Shaping an antibody against a Porphyromonas RNA-binding protein

An asparagine in a loop just past the end of a helix stands out at this site: three residues of the starting antibody hydrogen bond to it. It belongs to an RNA-binding protein from Porphyromonas, represented here by what may be a single domain. The binder is an antibody Fv, a pair of heavy and light variable domains. Nothing here comes from the bench: every structure and every change in binding is a model's prediction.

Target: MQKRYPEKIGTVLKEWLEKEADFAEGVYQDKALQLFRKKMAPIAGHIKESSCRHNTLYVRMRSSAMAQMLRENKEQIMQSINEDLNYIAIEDIRIFN

Starting Fv: VH: QVQLVQSGAEVKKPGSSVKVSCKASGGTAFLPQVSWVRQAPGQGLEWMGWINTIIGRPNYAQKFQGRVIITADESSNTAYMELNSLKSEDTAVYYCAKVKVYDDYKKRKPEAATLDIWGQGTMVTVSS VL: DIVLTQTPLSLPVSLGDQASISCRSSQSLVGSDGNNNLHWYLQKPGQSPKLLIYKGSDRESGVPDRFSGSGSGTDFTLKISRVEAEDLGVYFCSQAFKGPSFTFGAGTKLELK

A model of the two together, with the target as the first chain:
């Protein structure tokens, strides 16, 4: 019974660490979305929807002009969010109108 | 720009505990990781531990393991450091500092980190 | 743990002098990108420490170009080309290479003769 304890603990720990990694990634992406919305507060009226999945921010804009402005600034926005997090949470922003 | 404002000076008796707060203000007022560093009078800097405020996971210096508790309240952008079983040797200025990570865009395990923004410090005096 | 050894511990200077402060690491601080993961802080009298130099040689925003960092691997130097009164205080080298732990050198006090 005692001889199997280290192996069982090792298996459980591995499964727990894999779940913790998935959980942590989701927490970072949720925070990245919150930071995006906070940084974009001055233009929040022009944003119809926003979401984050698979390290990508998805943003629906109410106008083509505002969508183009956001596209022209997306690298700066991603860098600002990721720097605030000390973590690469966002690898792309996809903008729709 | 983000600023860190710490709670005020404290005078404590040996054997008691102290809890120092560190609140972010200005800018987006966000603290991804916070380190705690102390400095005894006339001495150098001593790292105590840090917390990842996003996932709530602390790491402690071995010297303080079992005596220090570092926590964060993400909603208020405030970190806390509690030091228990105080001794006269714990008389020091306690600083919080924001951790900045310098990362290649593709890296997930950064190799360089600094303390780029520091609080004003909190003097804790332990005397009988 | 990585140990950082600073020399000298006290550096008396006159204003206008060049100053040089050394930091030796017990282990190499060269990262996968070839950069040196050694950082420098200044603590002016009565103030919190402030970041001066990161990654061996990069100046933090607002740091004058009279400050320069150099070195590689285990041996690092901070130089001040012309010391001004605002440069007086204690200089600390620091590292957090590949881990959550920060370590500091003992400090070098730059003070007037």
């Amino acid at each position: 019974m005692q001889k199997r304890y280290p192996e069982k603990i090792g298996t459980v720990l591995k499964e727990w660490l894999e779940k913790e990694a998935d959980f942590a990634e989701g927490v970072y992406q949720d925070k990245a979305l919150q930071l995006f919305r906070k940084k974009m507060a001055p233009i929040a009226g022009h944003i119809k929807e926003s979401s984050c999945r698979h390290n990508t921010l998805y943003v629906r804009m109410r106008s083509s002009a505002m969508a183009q402005m956001l596209r022209e600034n997306k690298e700066q926005i991603m860098q600002s969010i990721n720097e605030d997090l000390n973590y690469i949470a966002i690898e792309d922003i996809r903008i729709f109108n | 720009q983000v600023q860190l404002v710490q709670s005020g000076a404290e005078v404590k008796k040996p054997g008691s505990s102290v809890k120092v707060s560190c609140k972010a203000s200005g800018g987006t007022a966000f603290l991804p990781q916070v380190s705690w560093v102390r400095q005894a009078p006339g001495q150098g800097l001593e790292w105590m531990g840090w917390i990842n405020t996003i996932i709530g996971r602390p790491n402690y210096a071995q010297k303080f393991q079992g005596r220090v508790i570092i926590t964060a309240d993400e909603s208020s952008n405030t970190a806390y450091m509690e030091l228990n079983s105080l001794k006269s040797e714990d008389t020091a200025v306690y600083y919080c500092a924001k951790v900045k990570v310098y990362d290649d865009y593709k890296k997930r395990k950064p190799e360089a980190a600094t303390l780029d923004i520091w609080g004003q410090g909190t003097m804790v005096t332990v005397s009988s | 743990d990585i140990v950082l050894t600073q020399t000298p511990l006290s550096l008396p200077v006159s204003l206008g002098d060049q100053a040089s402060i050394s930091c030796r690491s017990s282990q190499s601080l060269v990262g996968s990108d070839g950069n040196n993961n050694l950082h420098w802080y200044l603590q002016k009298p009565g103030q919190s420490p402030k970041l001066l130099i990161y990654k061996g040689s990069d100046r933090e925003s607002g740091v004058p170009d009279r400050f320069s960092g150099s070195g590689s691997g285990t041996d690092f130097t901070l130089k001040i080309s012309r010391v001004e009164a605002e440069d007086l205080g204690v200089y600390f080298c620091s590292q957090a290479f590949k881990g959550p732990s920060f370590t500091f050198g003992a400090g070098t006090k730059l003070e007037l003769k």

Binder residues carry H: or L: for the heavy or light chain, numbered sequentially along each, while target residues have no prefix. The asparagine is N86, and it meets H:Q33 and the backbone of H:V99 and H:V101. Nearby, H:F30 and H:P32 rest on D84 and L85, while CDR-H2 faces the helical residues E20, A24 and Y28. Each step mutates the incumbent, the best design so far, and is judged against it.

Step 1. H:I55→P replaces a CDR-H2 isoleucine that packs against A24. The modelled interaction gets weaker, and the starting design stays. The variant has no reliable placement on the target. Proline restricts the backbone and removes its NH, so it may distort the loop as well as giving up a hydrophobic contact.

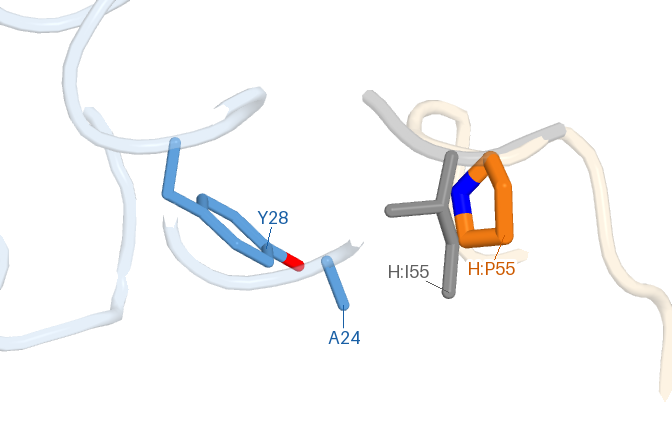
H:I55→P near target A24 and Y28, with the old side chain gray, the new one orange and target residues blue, as in the other close-ups. Here and below, any dashes link polar atoms that lie close in one sampled model; the text goes by what most predictions agree on, which may be fewer bonds.

Step 2. H:P32→L changes the CDR-H1 proline lying against D84, L85 and N86. This is predicted to be very damaging and is discarded. The model cannot settle on a binding pose. Leucine is longer and frees the backbone, so crowding or a loss of loop shape could be responsible.

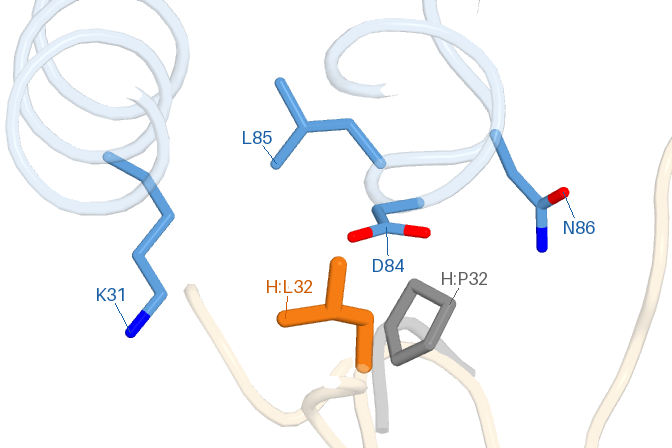
H:P32→L beside target K31, D84, L85 and N86, with the variant laid onto the earlier pose.

Step 3. H:Y105→M swaps out a CDR-H3 tyrosine that leans on I88. The mutation is predicted to be tolerated, without displacing the incumbent. Methionine lies against N86 and Y87 instead, apparently trading one patch of contact for a comparable one.

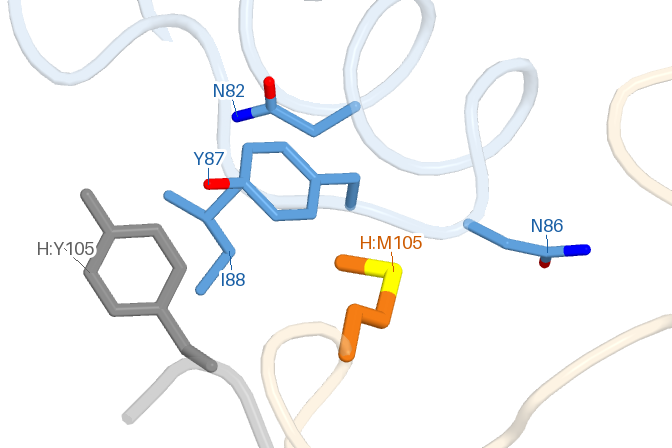
H:Y105→M with target N82, N86, Y87 and I88, the old binder laid onto the new pose.

Step 4. H:R57→K alters the salt-bridge partner of E20, and L:A96→Q changes a CDR-L3 alanine with no lasting target contact. The modelled interaction gets stronger, and both mutations are carried forward. The lysine only grazes E20, but the glutamine packs against L13. The Fv shifts, bringing H:W50 onto L13, H:T28 onto K39 and H:N52 into a hydrogen bond with E20. Covering the hydrophobic L13 plausibly helps, though the two mutations' effects cannot be separated.

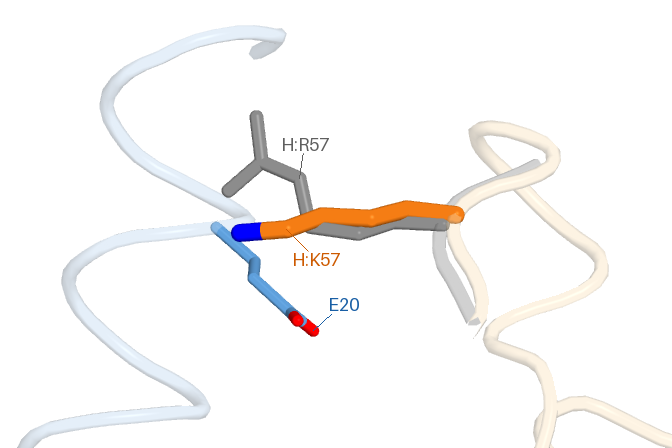
H:R57→K and target E20, with the old binder laid onto the new pose.

Step 5. H:K109→S shortens a CDR-H3 lysine that rests against K14. By the model, this variant is less likely to bind, so the lysine stays. Serine makes no lasting contact, and the pose moves. H:K106 finds Y87 and a salt bridge with E91, but H:W50 leaves L13, and the hydrogen bonds from H:N52 to E20 and H:T28 to K38 break. The long side chain may help hold the Fv in position.

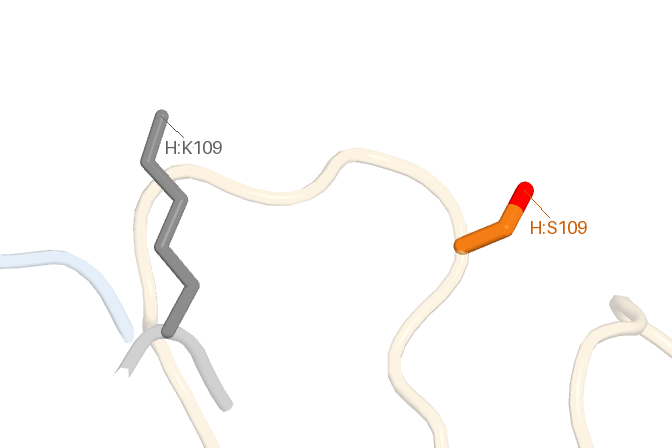
H:K109→S, with the old binder laid onto the new pose and no target residue near enough to draw.

Step 6. H:F30→L removes a CDR-H1 ring that touches K31, L35, D84 and L85. The modelled interaction gets much weaker, and the incumbent stands. Leucine keeps only L35, and as the Fv shifts, H:T28 loses both K38 and K39. A broad, flat ring seems able to span these two helical segments where a smaller hydrophobic group cannot.

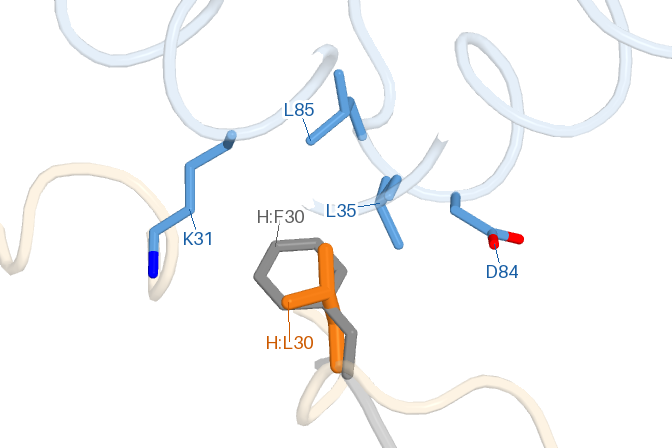
H:F30→L among target K31, L35, D84 and L85.

Step 7. Four mutations arrive together: H:P32→H at the contact with D84, L85 and N86; H:Y105→I at I88; H:E111→S, where the glutamate brushes K14; and L:Q96→I at L13. The set is predicted to be severely damaging and is dropped. No dependable pose emerges. Losing the proline is a reasonable suspect after step 2, but any of the four could contribute.

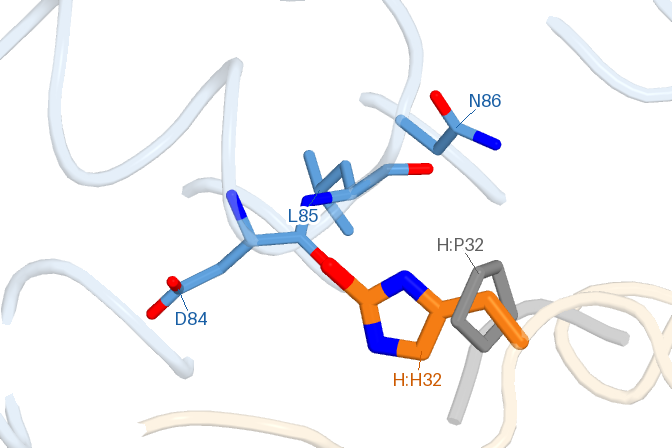
H:P32→H beside target D84, L85 and N86.

Step 8. H:D103→L replaces a CDR-H3 aspartate that has no persistent contact with the target. The mutation is predicted to be advantageous, and this design becomes the incumbent. Leucine nestles against N82, N86, Y87 and I88, while H:R108 gains a salt bridge with E91. H:T28 and H:P32 each give up some packing. The likely benefit is a nonpolar side chain covering the Y87 and I88 surface, replacing a charge poorly suited to the acidic E83 and D84 nearby.

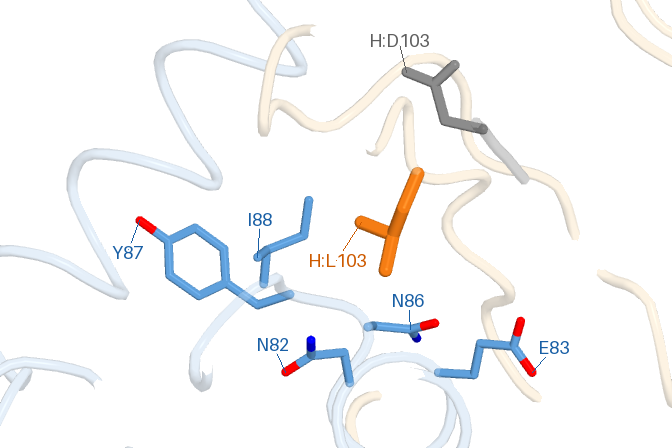
H:D103→L with target N82, E83, N86, Y87 and I88.

Step 9. H:P32→Q changes the proline, which now rests on L85 and N86. The model finds the variant less likely to bind, and proline is retained. Glutamine packs against D84, L85 and N86 and even hydrogen bonds to the D84 backbone. However, H:T28 loses its hydrogen bond to K38, and H:L103 comes away from N86. As with the other replacements here, proline's compact, rigid shape may matter more than what a larger side chain can reach.

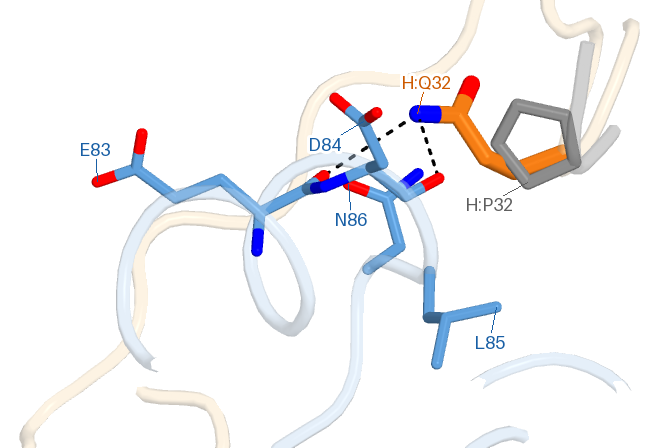
H:P32→Q near target E83, D84, L85 and N86.

Step 10. H:Y105→S removes the ring lying on Q79 and I88, and L:F97→N changes a residue whose backbone hydrogen bonds to that of L13. Predicted binding is about the same, and neither mutation is kept. Serine loses touch with the target, asparagine only skims T11, V12 and L13, and H:R108 moves onto I88. That substitute contact may compensate. Together with step 3, this suggests the tyrosine is dispensable.

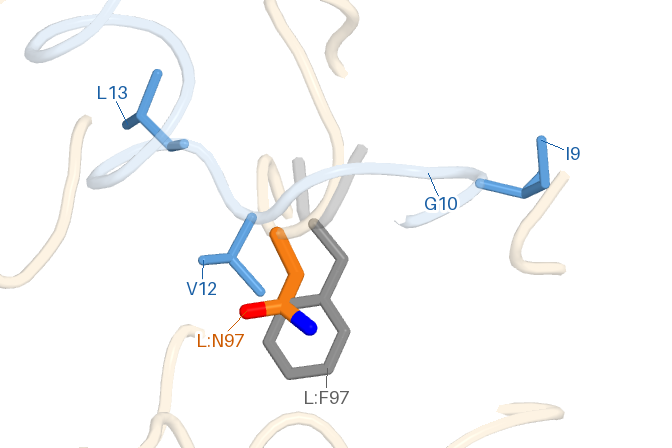
L:F97→N near target I9, G10, V12 and L13.

Step 11. H:D104→S replaces an aspartate in glancing contact with I88. The modelled interaction is essentially unchanged, so the incumbent remains. Serine is just as peripheral. Elsewhere, H:I54 gains L85 and H:A113 gains L13, while H:R108 packs less against E91. The charge at H:104 appears to matter little.

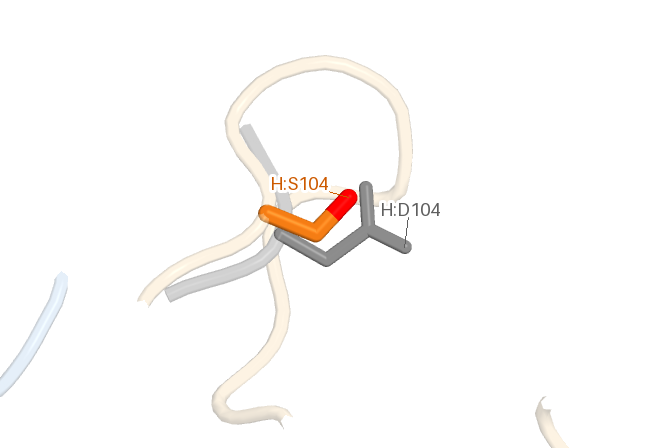
H:D104→S, with no target residue near enough to draw.

Step 12. H:T28→Q changes a residue whose backbone bonds to K38, and H:Q33→Y removes a hydrogen-bond partner of N86. With them come H:I55→K, at the contact with E20 and A24, and L:K98→W, where the lysine grazes V12. By the model, the result is far less likely to bind, and all four are discarded. There is no trustworthy pose to inspect. Disturbing N86 or putting a charge against A24 could hurt, but the cause is unresolved.

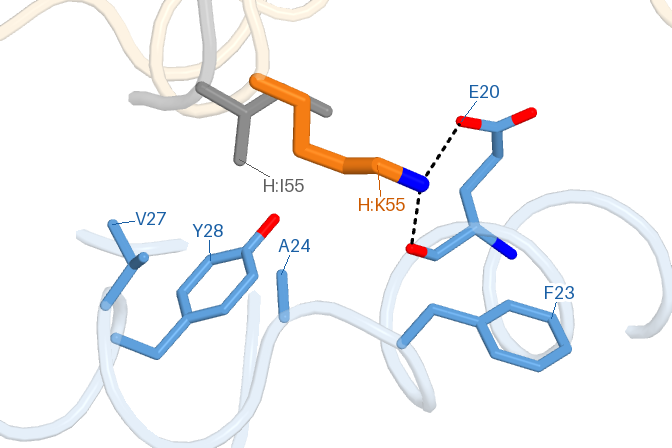
H:I55→K facing target E20, F23, A24, V27 and Y28.

Step 13. H:D104→N revisits the edge of I88, and H:R108→G removes the salt bridge with E91. In CDR-L3, L:G99→T changes a glycine that brushes V12 and L13, and L:S101→Q a serine with no steady contact. The modelled interaction gets stronger, and all four join the incumbent. Yet none of the new residues does more than graze the target. Elsewhere, H:P32 packs on D84, H:Q33 on L17 and H:I54 on L85, while contacts with K38, N86 and W16 are given up. The loops may simply seat better, but the contacts offer no clear explanation.

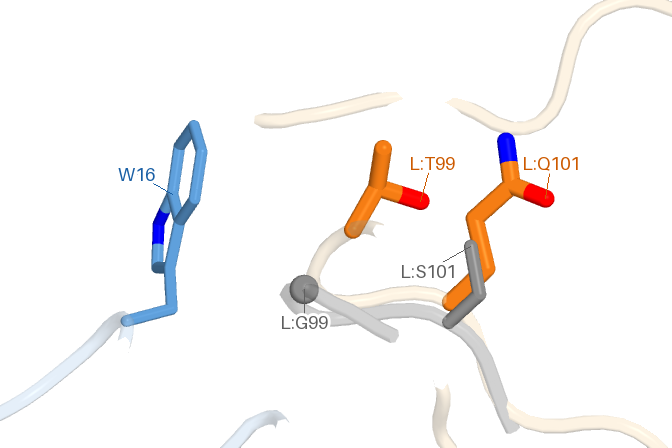
L:G99→T and L:S101→Q with target W16.

Step 14. H:L103→E puts a charge where leucine covers N82, N86, Y87 and I88. H:A112→V and L:N35→K change residues at the fringe of K14, and L:P100→T one at the fringe of L13. This combination is predicted to be highly damaging and is set aside. None of the four holds a target contact, the pose shifts, and H:K57 loses a salt bridge it has formed with E20. Glutamate is the leading suspect, since aspartate there also trails leucine, though it is not tested alone.

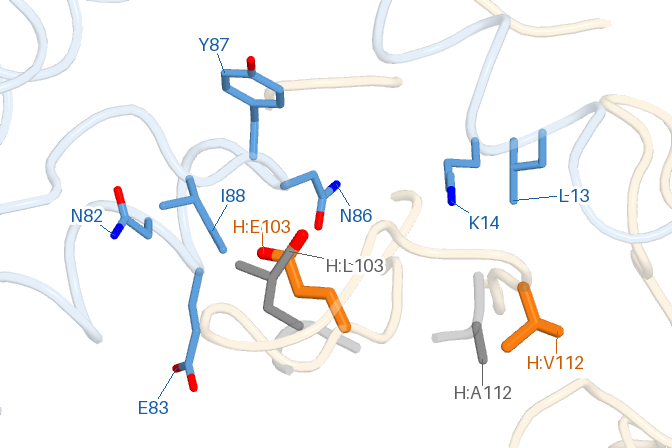
H:L103→E and H:A112→V with target L13, K14, N82, N86, Y87 and I88.

Step 15. H:A112→G strips the methyl group from an alanine that lightly touches K14. The modelled interaction gets weaker, and alanine stays. Glycine only brushes L13. Contacts with K38, N86 and A24 return, but H:E111 loses its backbone hydrogen bond to K14, H:K57 its salt bridge, and H:Q33 its contact with L17. Extra flexibility in CDR-H3 may be the cost.

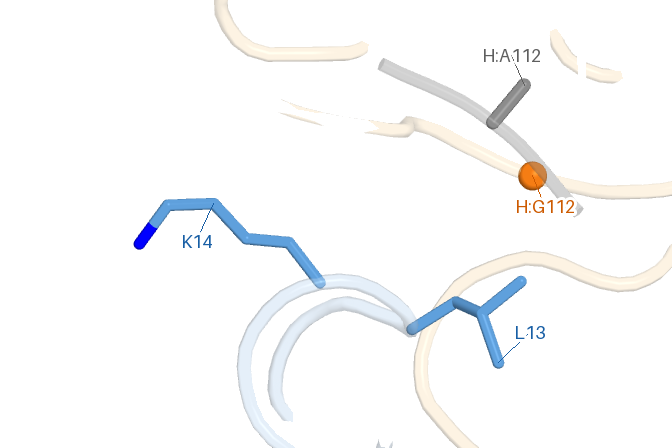
H:A112→G near target L13 and K14.

The best design overall is the one from step 13, carrying H:R57→K, H:D103→L, H:D104→N, H:R108→G, L:A96→Q, L:G99→T and L:S101→Q. By the model, it is far more likely to bind than the starting Fv, and its interface is predicted with confidence.

Final Fv: VH: QVQLVQSGAEVKKPGSSVKVSCKASGGTAFLPQVSWVRQAPGQGLEWMGWINTIIGKPNYAQKFQGRVIITADESSNTAYMELNSLKSEDTAVYYCAKVKVYLNYKKGKPEAATLDIWGQGTMVTVSS VL: DIVLTQTPLSLPVSLGDQASISCRSSQSLVGSDGNNNLHWYLQKPGQSPKLLIYKGSDRESGVPDRFSGSGSGTDFTLKISRVEAEDLGVYFCSQQFKTPQFTFGAGTKLELK

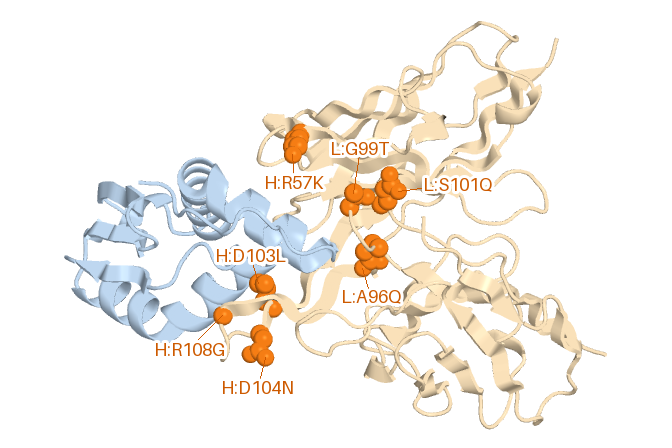
The final complex, with the target pale blue, the binder pale orange and side chains that differ from the start as orange spheres.

So what does this target want? The predictions favor an aromatic ring at H:30 spanning K31, L35 and D84, a proline at H:32 against D84 and L85, and a nonpolar leucine at H:103 covering N82, N86, Y87 and I88. The best model keeps N86 hydrogen bonded to H:Q33 and the CDR-H3 backbone. It covers L13 with H:W50, L:Q96 and L:F102, and offers polar partners, H:N52 and H:K57, to E20. A long lysine at H:109, which ends up paired with E18, and an alanine at H:112 are also preferred over smaller residues.

The predictions argue against shrinking H:F30, replacing H:P32 with something larger, putting proline at H:55 or placing an acid at H:103. H:104 and H:105 look more forgiving. A new hydrogen bond or salt bridge is no guarantee of better predicted binding, especially when it comes at the expense of contacts elsewhere.